Mutations in a minibinder against a DUF4291 domain-containing protein

The target was a DUF4291 domain-containing protein from Bacteroidota, possibly a single domain of it. Its binding site spanned helices, strands and loops and mixed hydrophobic side chains with charged ones, many of them basic. All structures and outcomes described here were computed, and none was tested by experiment.

Target sequence: MNLNIIPYINYENDLPQEGNYILGQVRDSSIIVYQAFNDRIADYAIANQKFGGADYSFSRMTWIKPNFLWMMYRSSWAEKENQNRILAIEISINGFLELLELGVLTSYDSRFGSLQEWRTQLNTSEVRIQWDPDHGPTGDKLKRRAVQIGIKGTALVKFNNSFIKSVTDITDFVKEQKANLDQDKENFCVIHENIVEVIDSLKQKYSIPELLQRGDYN

Starting 93-residue binder: QDAAELLMLLFLVLKDLFEERLEESDPSDDDEISEEFAEAMKTFSEFLRLLRSGDSEAARKLAKKQSESDNPFAYNLFSFDEAFLNEIISAFQ

Co-folded model of the target and the binder:
Amino acid sequence: MNLNIIPYINYENDLPQEGNYILGQVRDSSIIVYQAFNDRIADYAIANQKFGGADYSFSRMTWIKPNFLWMMYRSSWAEKENQNRILAIEISINGFLELLELGVLTSYDSRFGSLQEWRTQLNTSEVRIQWDPDHGPTGDKLKRRAVQIGIKGTALVKFNNSFIKSVTDITDFVKEQKANLDQDKENFCVIHENIVEVIDSLKQKYSIPELLQRGDYN
Amino acid sequence: QDAAELLMLLFLVLKDLFEERLEESDPSDDDEISEEFAEAMKTFSEFLRLLRSGDSEAARKLAKKQSESDNPFAYNLFSFDEAFLNEIISAFQ
């Protein structure tokens, strides 16, 4: 699996400045998502091309992120003790969309019915969708939102056994780019990401804006 | 009173998210997660104080600010839509 990278100076040029957008690197039939783990979990996943082993729990909700810089903020560029290994996980795009269909947003909105109805949906769901503030490479808050997807139980087993296409350790790339960010900003690169398009019902479900500014206006 | 029940349900969801976050994370992250939760609880208490004092403009401003928070507990608690915010404010008036 190869990752498409871009100089950070060009990363923001084609991205929205604010709003709830799913950013990711989409391939022909797949999307890249990220997680950070300790060595034991990462070594197992790389060797087996799926998660498991004594140190991994299917009973806990685990969170995936399609946004690279959000993963860097969360892990402090792989400098946190138990988030020192960064995995790029290629999953089927249909699997990713299935997670969005199953998901329940972790913040209440009146379109989900009463507060009690929504709480019941949230507590019975194996998939949760959470919007967080997006961050720049040095941790500065942006007006754009970044998504993370929480998965547990039967949905997590299906993710692990059916959706994963490959698992790649990108920790060396992360450390190289952190060094560039600190010492050589002209060569600082990140993973190239675009807006992931979803059908209108998912846009409404997750408050994803309609993108009208990408057309030819001349 | 109905507003108090609604806010208690939101708080219970926040508490559930906090407990889940602790379970999913390494114990070395417990202090950071607890600090984020404590910050969100302090903000929630201030929101309630503003509502009870009738300062609805300050309550709206605080909720809007927290809907942009990089604190996941504050963000999830305060990202509700304007219709729900209006319902809360009306119930305290």

Every mutation was in the binder. Each variant was built on the best design so far and compared with it.

The first variant combined L6M, L9H and E23W, and predicted affinity decreased sharply. All lay in helix 1. M6 only grazed target L115, as leucine had. H9 kept the contacts with target L115 and Q116 and added R119, while W23 kept a backbone hydrogen bond to target R60 and also lay against it. Binder L10 lost contact with L115. Polar histidine may have suited this leucine patch poorly, but its effect was not isolated.

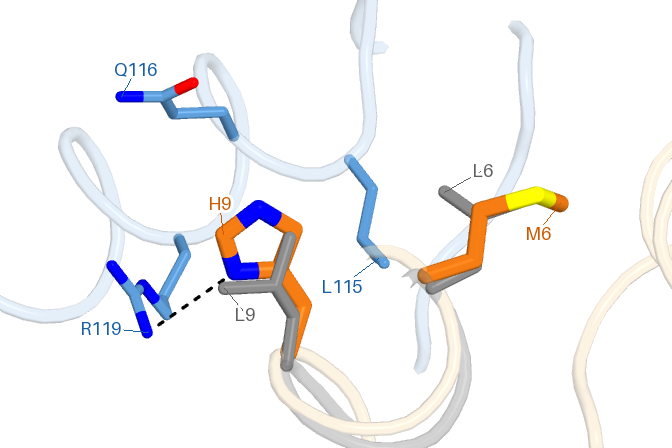
L9H and L6M beside target L115, Q116 and R119, with old side chains in gray, new ones in orange and target residues in blue. Each close-up shows one of several predicted models, with close polar atoms joined by dashes; the discussion ignores those that don't recur across predictions.

With L12Y, computed binding went down. Leucine and tyrosine both rested against target R119 from helix 1, so the larger ring brought no new partner. The contacts did not explain the loss.

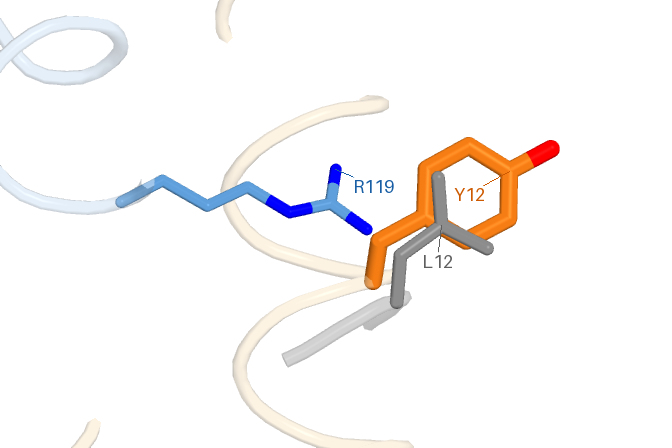
L12Y beside target R119.

S79G increased predicted affinity and was carried forward. This loop position only brushed target S107 and Y108, before and after. Glycine allows backbone angles that serine disfavors and may have eased the loop that presents binder F80 and D81, although the contacts revealed no cause.

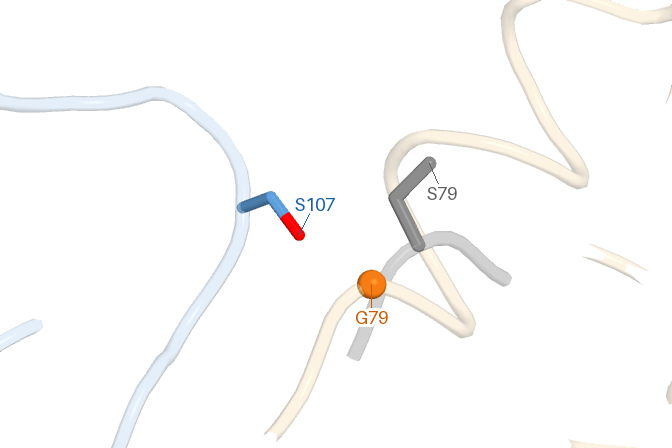
S79G beside target S107.

E20D, in helix 1, lowered computed binding. Both acids formed a salt bridge with target R128, but only glutamate also lay against target M61. Aspartate is one methylene shorter and less favorable in helices, and either property could have mattered.

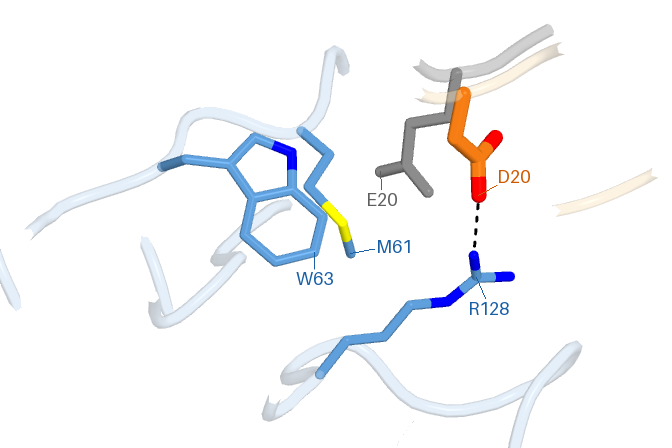
E20D with target M61, W63 and R128.

Predicted affinity decreased with D16E. Either acid at this helix 1 position made only slight contact with target N123. Elsewhere, binder E20 left target M61, and binder S67 lost its backbone hydrogen bond to target R145, suggesting that the longer side chain shifted the fit.

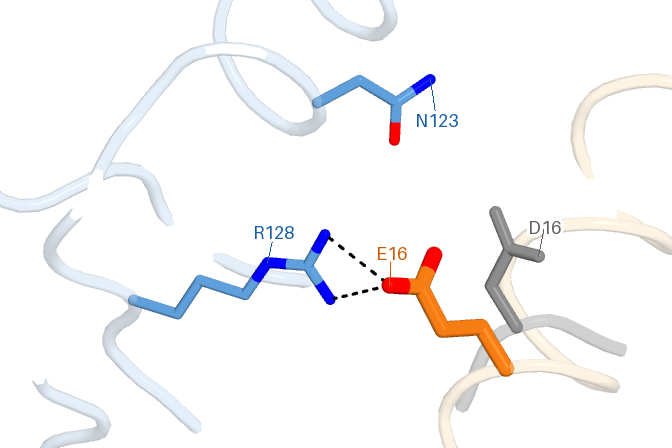
D16E with target N123 and R128.

When L6R, D26S and D29Q were introduced together, computed binding went down steeply. R6 lay more fully against target L115. In the loop after helix 1, S26 traded a hydrogen bond to target N82 for one to the target's E81 backbone. In helix 2, Q29 replaced a salt bridge to target K80 with simple contact and a hydrogen bond to target Q83. The E20 contact with M61 and the S67 bond to R145 disappeared again. Removing acids and adding arginine plausibly worked against this basic surface.

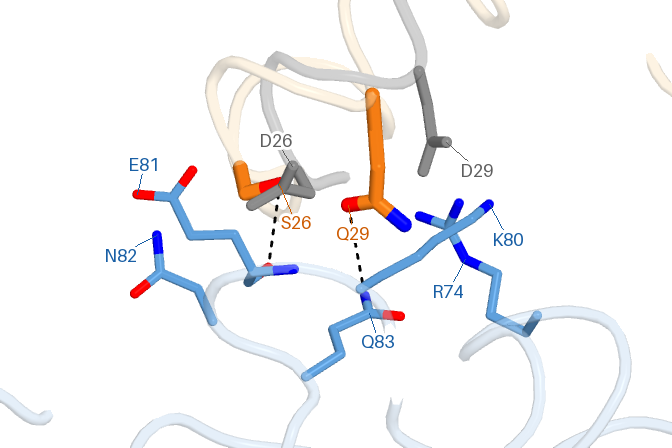
D29Q and D26S with target R74, K80, E81, N82 and Q83.

E24V, S69W and N76E together produced a large decrease in predicted affinity, and the binder could no longer be placed reliably. Previously, E24 in helix 1 had touched target W63 and paired with target R74, and loop residue S69 had made a backbone hydrogen bond to target R145. N76 in helix 4 had hydrogen-bonded to target T106, S107 and W131. Glutamate lacks asparagine's side-chain donor, but any of the mutations could have been responsible.

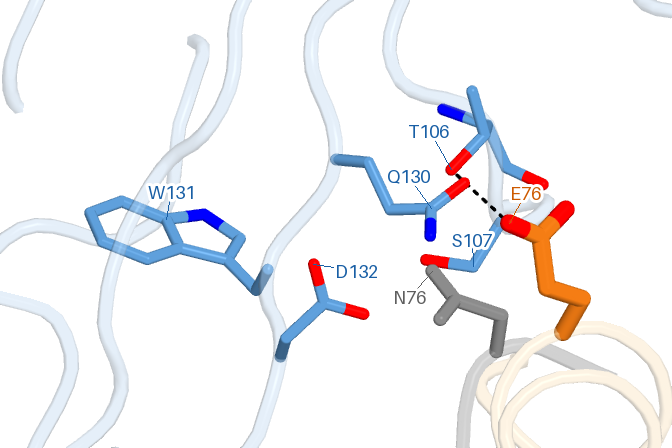
N76E with target T106, S107, Q130, W131 and D132.

Computed binding went up with L12E, V13I and L17M, and all were kept. Along helix 1, E12 turned a nonpolar contact with target R119 into a salt bridge. I13 retained valine's contacts with target W118 and R119 and extended to L115, whereas M17 touched target T106 more lightly than leucine had. Binder D26 settled against target N82, and binder E20 drew away from M61. Charge pairing and fuller hydrophobic packing were plausible contributors, though neither was tested alone.

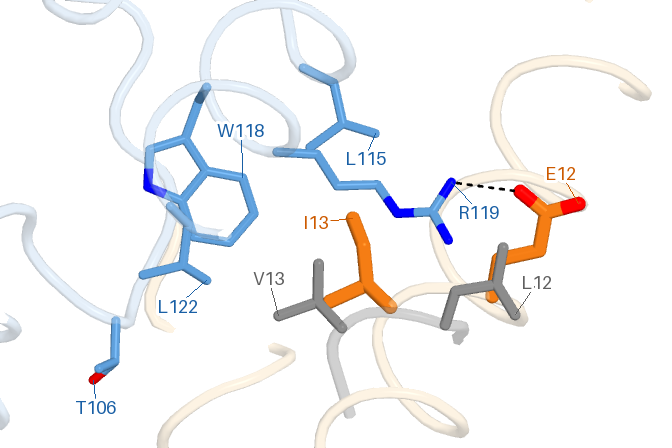
V13I and L12E with target T106, L115, W118, R119 and L122.

R21Y, also in helix 1, greatly decreased predicted affinity. Arginine had sat near the like-charged target R74, and tyrosine only skimmed target R74, Q130 and D132. Binder Y75 gained contact with target R145 but lost its hydrogen bond to D132, and binder D70 lost its salt bridge to target K141. Any relief of repulsion was apparently outweighed by disturbance elsewhere.

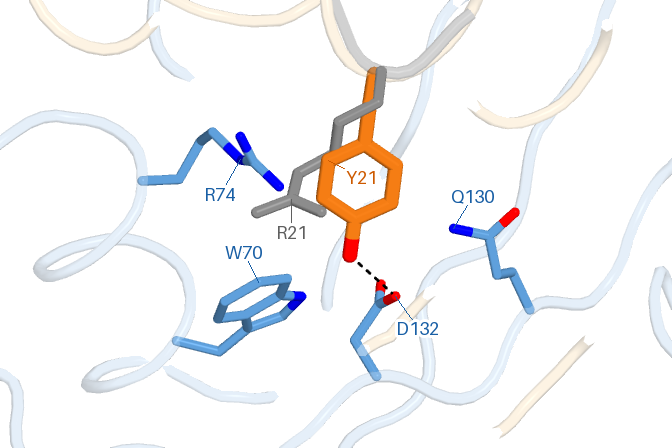
R21Y with target W70, R74, Q130 and D132, the old binder overlaid on the new pose.

The combination of Q1M, E24S and S67K raised computed binding and became the best design so far. Position 1 had no lasting target contact in either form, and K67 in helix 3 preserved the backbone hydrogen bond to target R145. S24 still hydrogen-bonded to target W63 but lay against target M61 instead of W63. Binder L9 reached target R119 and binder D29 bonded to target Q83, while binder E20 lost its salt bridge to R128. The smaller serine may have let helix 1 sit better, but credit could not be divided.

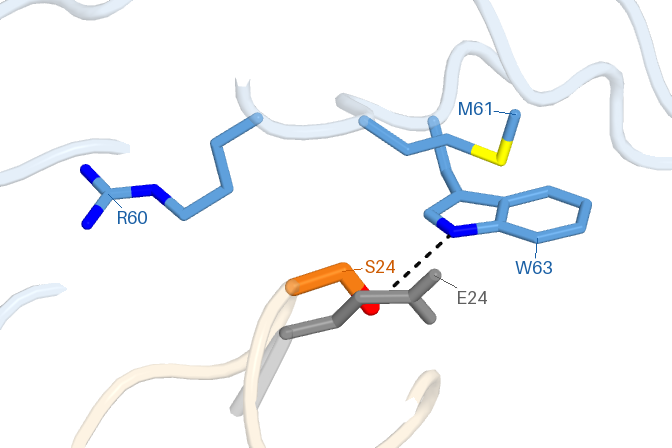
E24S with target R60, M61 and W63.

M17Y, E20D and E23D sent computed binding far down. Y17 pressed more closely on target T106, D20 formed a salt bridge with target R128, and D23 exchanged packing against target R60 for a backbone hydrogen bond. Despite new contacts from binder M1 and Y75, binder L10 left target L115, and the bonds from D70 to target K141 and Y75 to target D132 were lost. Local gains seemed to come at the expense of the wider fit.

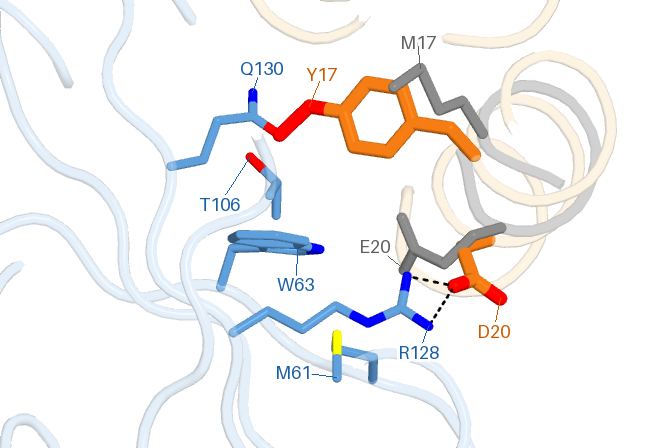
M17Y and E20D with target M61, W63, T106, R128 and Q130.

R21Y was tried alone on the updated design, and predicted affinity again decreased greatly. This time tyrosine hydrogen-bonded to target R74. Binder Y75 moved against target W131 and R145, and the same bonds to target K141 and D132 broke. The repetition suggested that R21 helped maintain the pose despite its like-charged neighbor.

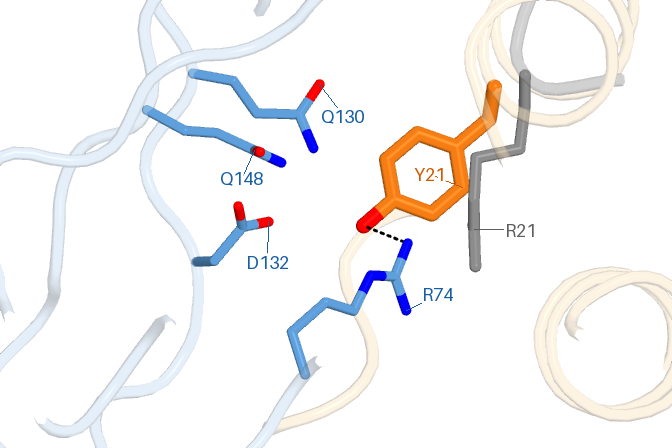
R21Y with target R74, Q130, D132 and Q148.

A large fall in computed binding followed L6Y, M17Y and E23D. Neither tyrosine held a target contact, and D23 again swapped packing against target R60 for a backbone hydrogen bond. Binder Y75 gained contacts with target W131 and R145, but binder L10 left target L115 and binder D26 left target N82. The added rings appeared to offer nothing to offset these losses.

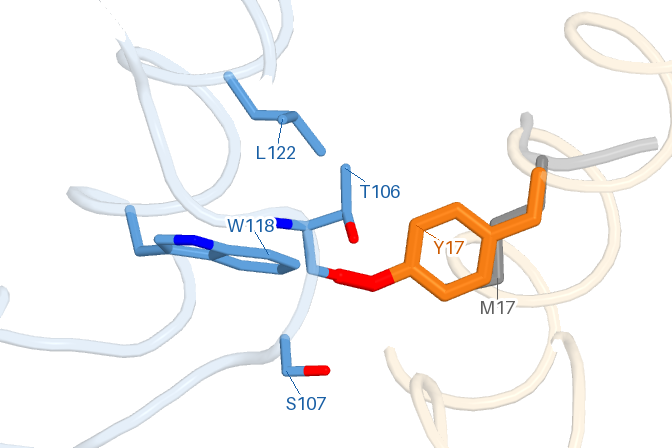
M17Y with target T106, S107, W118 and L122.

With R21Y, E23D and R49S, predicted affinity decreased substantially. Y21 now lay against target W63 and hydrogen-bonded to target Q148, and D23 made a salt bridge and a backbone hydrogen bond with target R60. Position 49, in helix 2, stayed clear of the target. Although other contacts formed, binder Y75 lost target D132 and binder D26 lost its hydrogen bond to target N82. R21Y alone had caused a large drop, so it may have sufficed here.

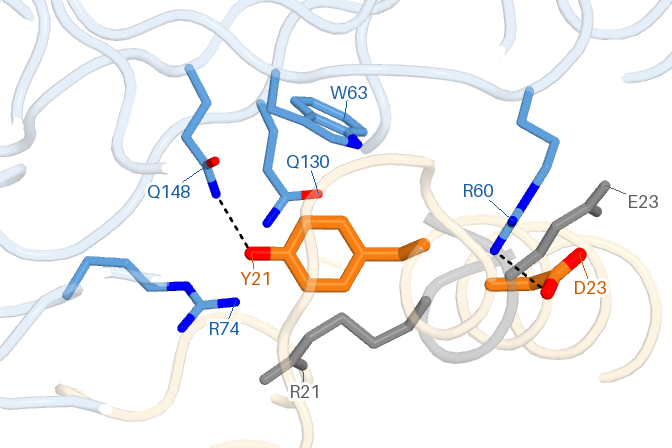
R21Y and E23D with target R60, W63, R74, Q130 and Q148.

L6Y, M17Y and E20D together brought computed binding far down and left the binder's position uncertain. Beforehand, L6 had made no persistent contact, M17 had grazed target T106, and E20 had grazed target M61, W63 and R128. No new contacts could be assigned. Of these mutations, only E20D had been tested alone, when it had also lowered predicted affinity.

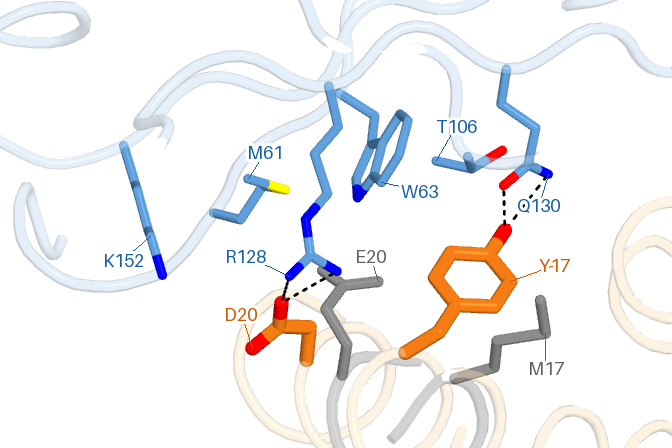
E20D and M17Y with target M61, W63, T106, R128, Q130 and K152.

The best design overall carried Q1M, L12E, V13I, L17M, E24S, S67K and S79G. Its predicted affinity was far higher than that of the starting binder, and its interface was modelled with confidence.

Final sequence: MDAAELLMLLFEILKDMFEERLESSDPSDDDEISEEFAEAMKTFSEFLRLLRSGDSEAARKLAKKQKESDNPFAYNLFGFDEAFLNEIISAFQ

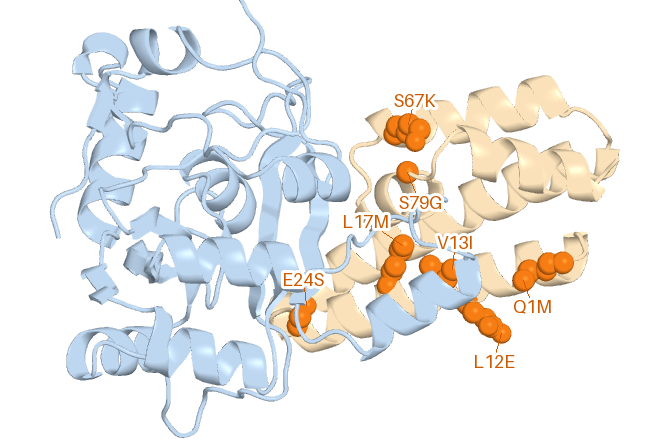
The final complex, with the target in pale blue, the binder in pale orange and side chains that differ from the start as orange spheres.

The predictions favored hydrophobic side chains at binder positions 9, 10, 13, 80 and 84, covering target Y108, L115 and W118. Around these, the best design placed acids opposite basic target residues: E12 and D16 at R119, D29 at R74, E32 at K80 and D70 at K141. Binder S24, D26, Y75, N76 and D81 supplied hydrogen bonds to target W63, N82, D132, T106 and S110, respectively, although many of these positions were never varied alone. Single mutations supported glycine at 79, aspartate at 16, glutamate at 20 and arginine at 21. The predictions argued against tyrosine at 12 or 21 and, less directly because they appeared only in combinations, against tyrosine at 17, replacing L6 or E23, and removing the acids at 26 and 29. A new local contact was not favored for its own sake, since it often came with losses elsewhere in the interface.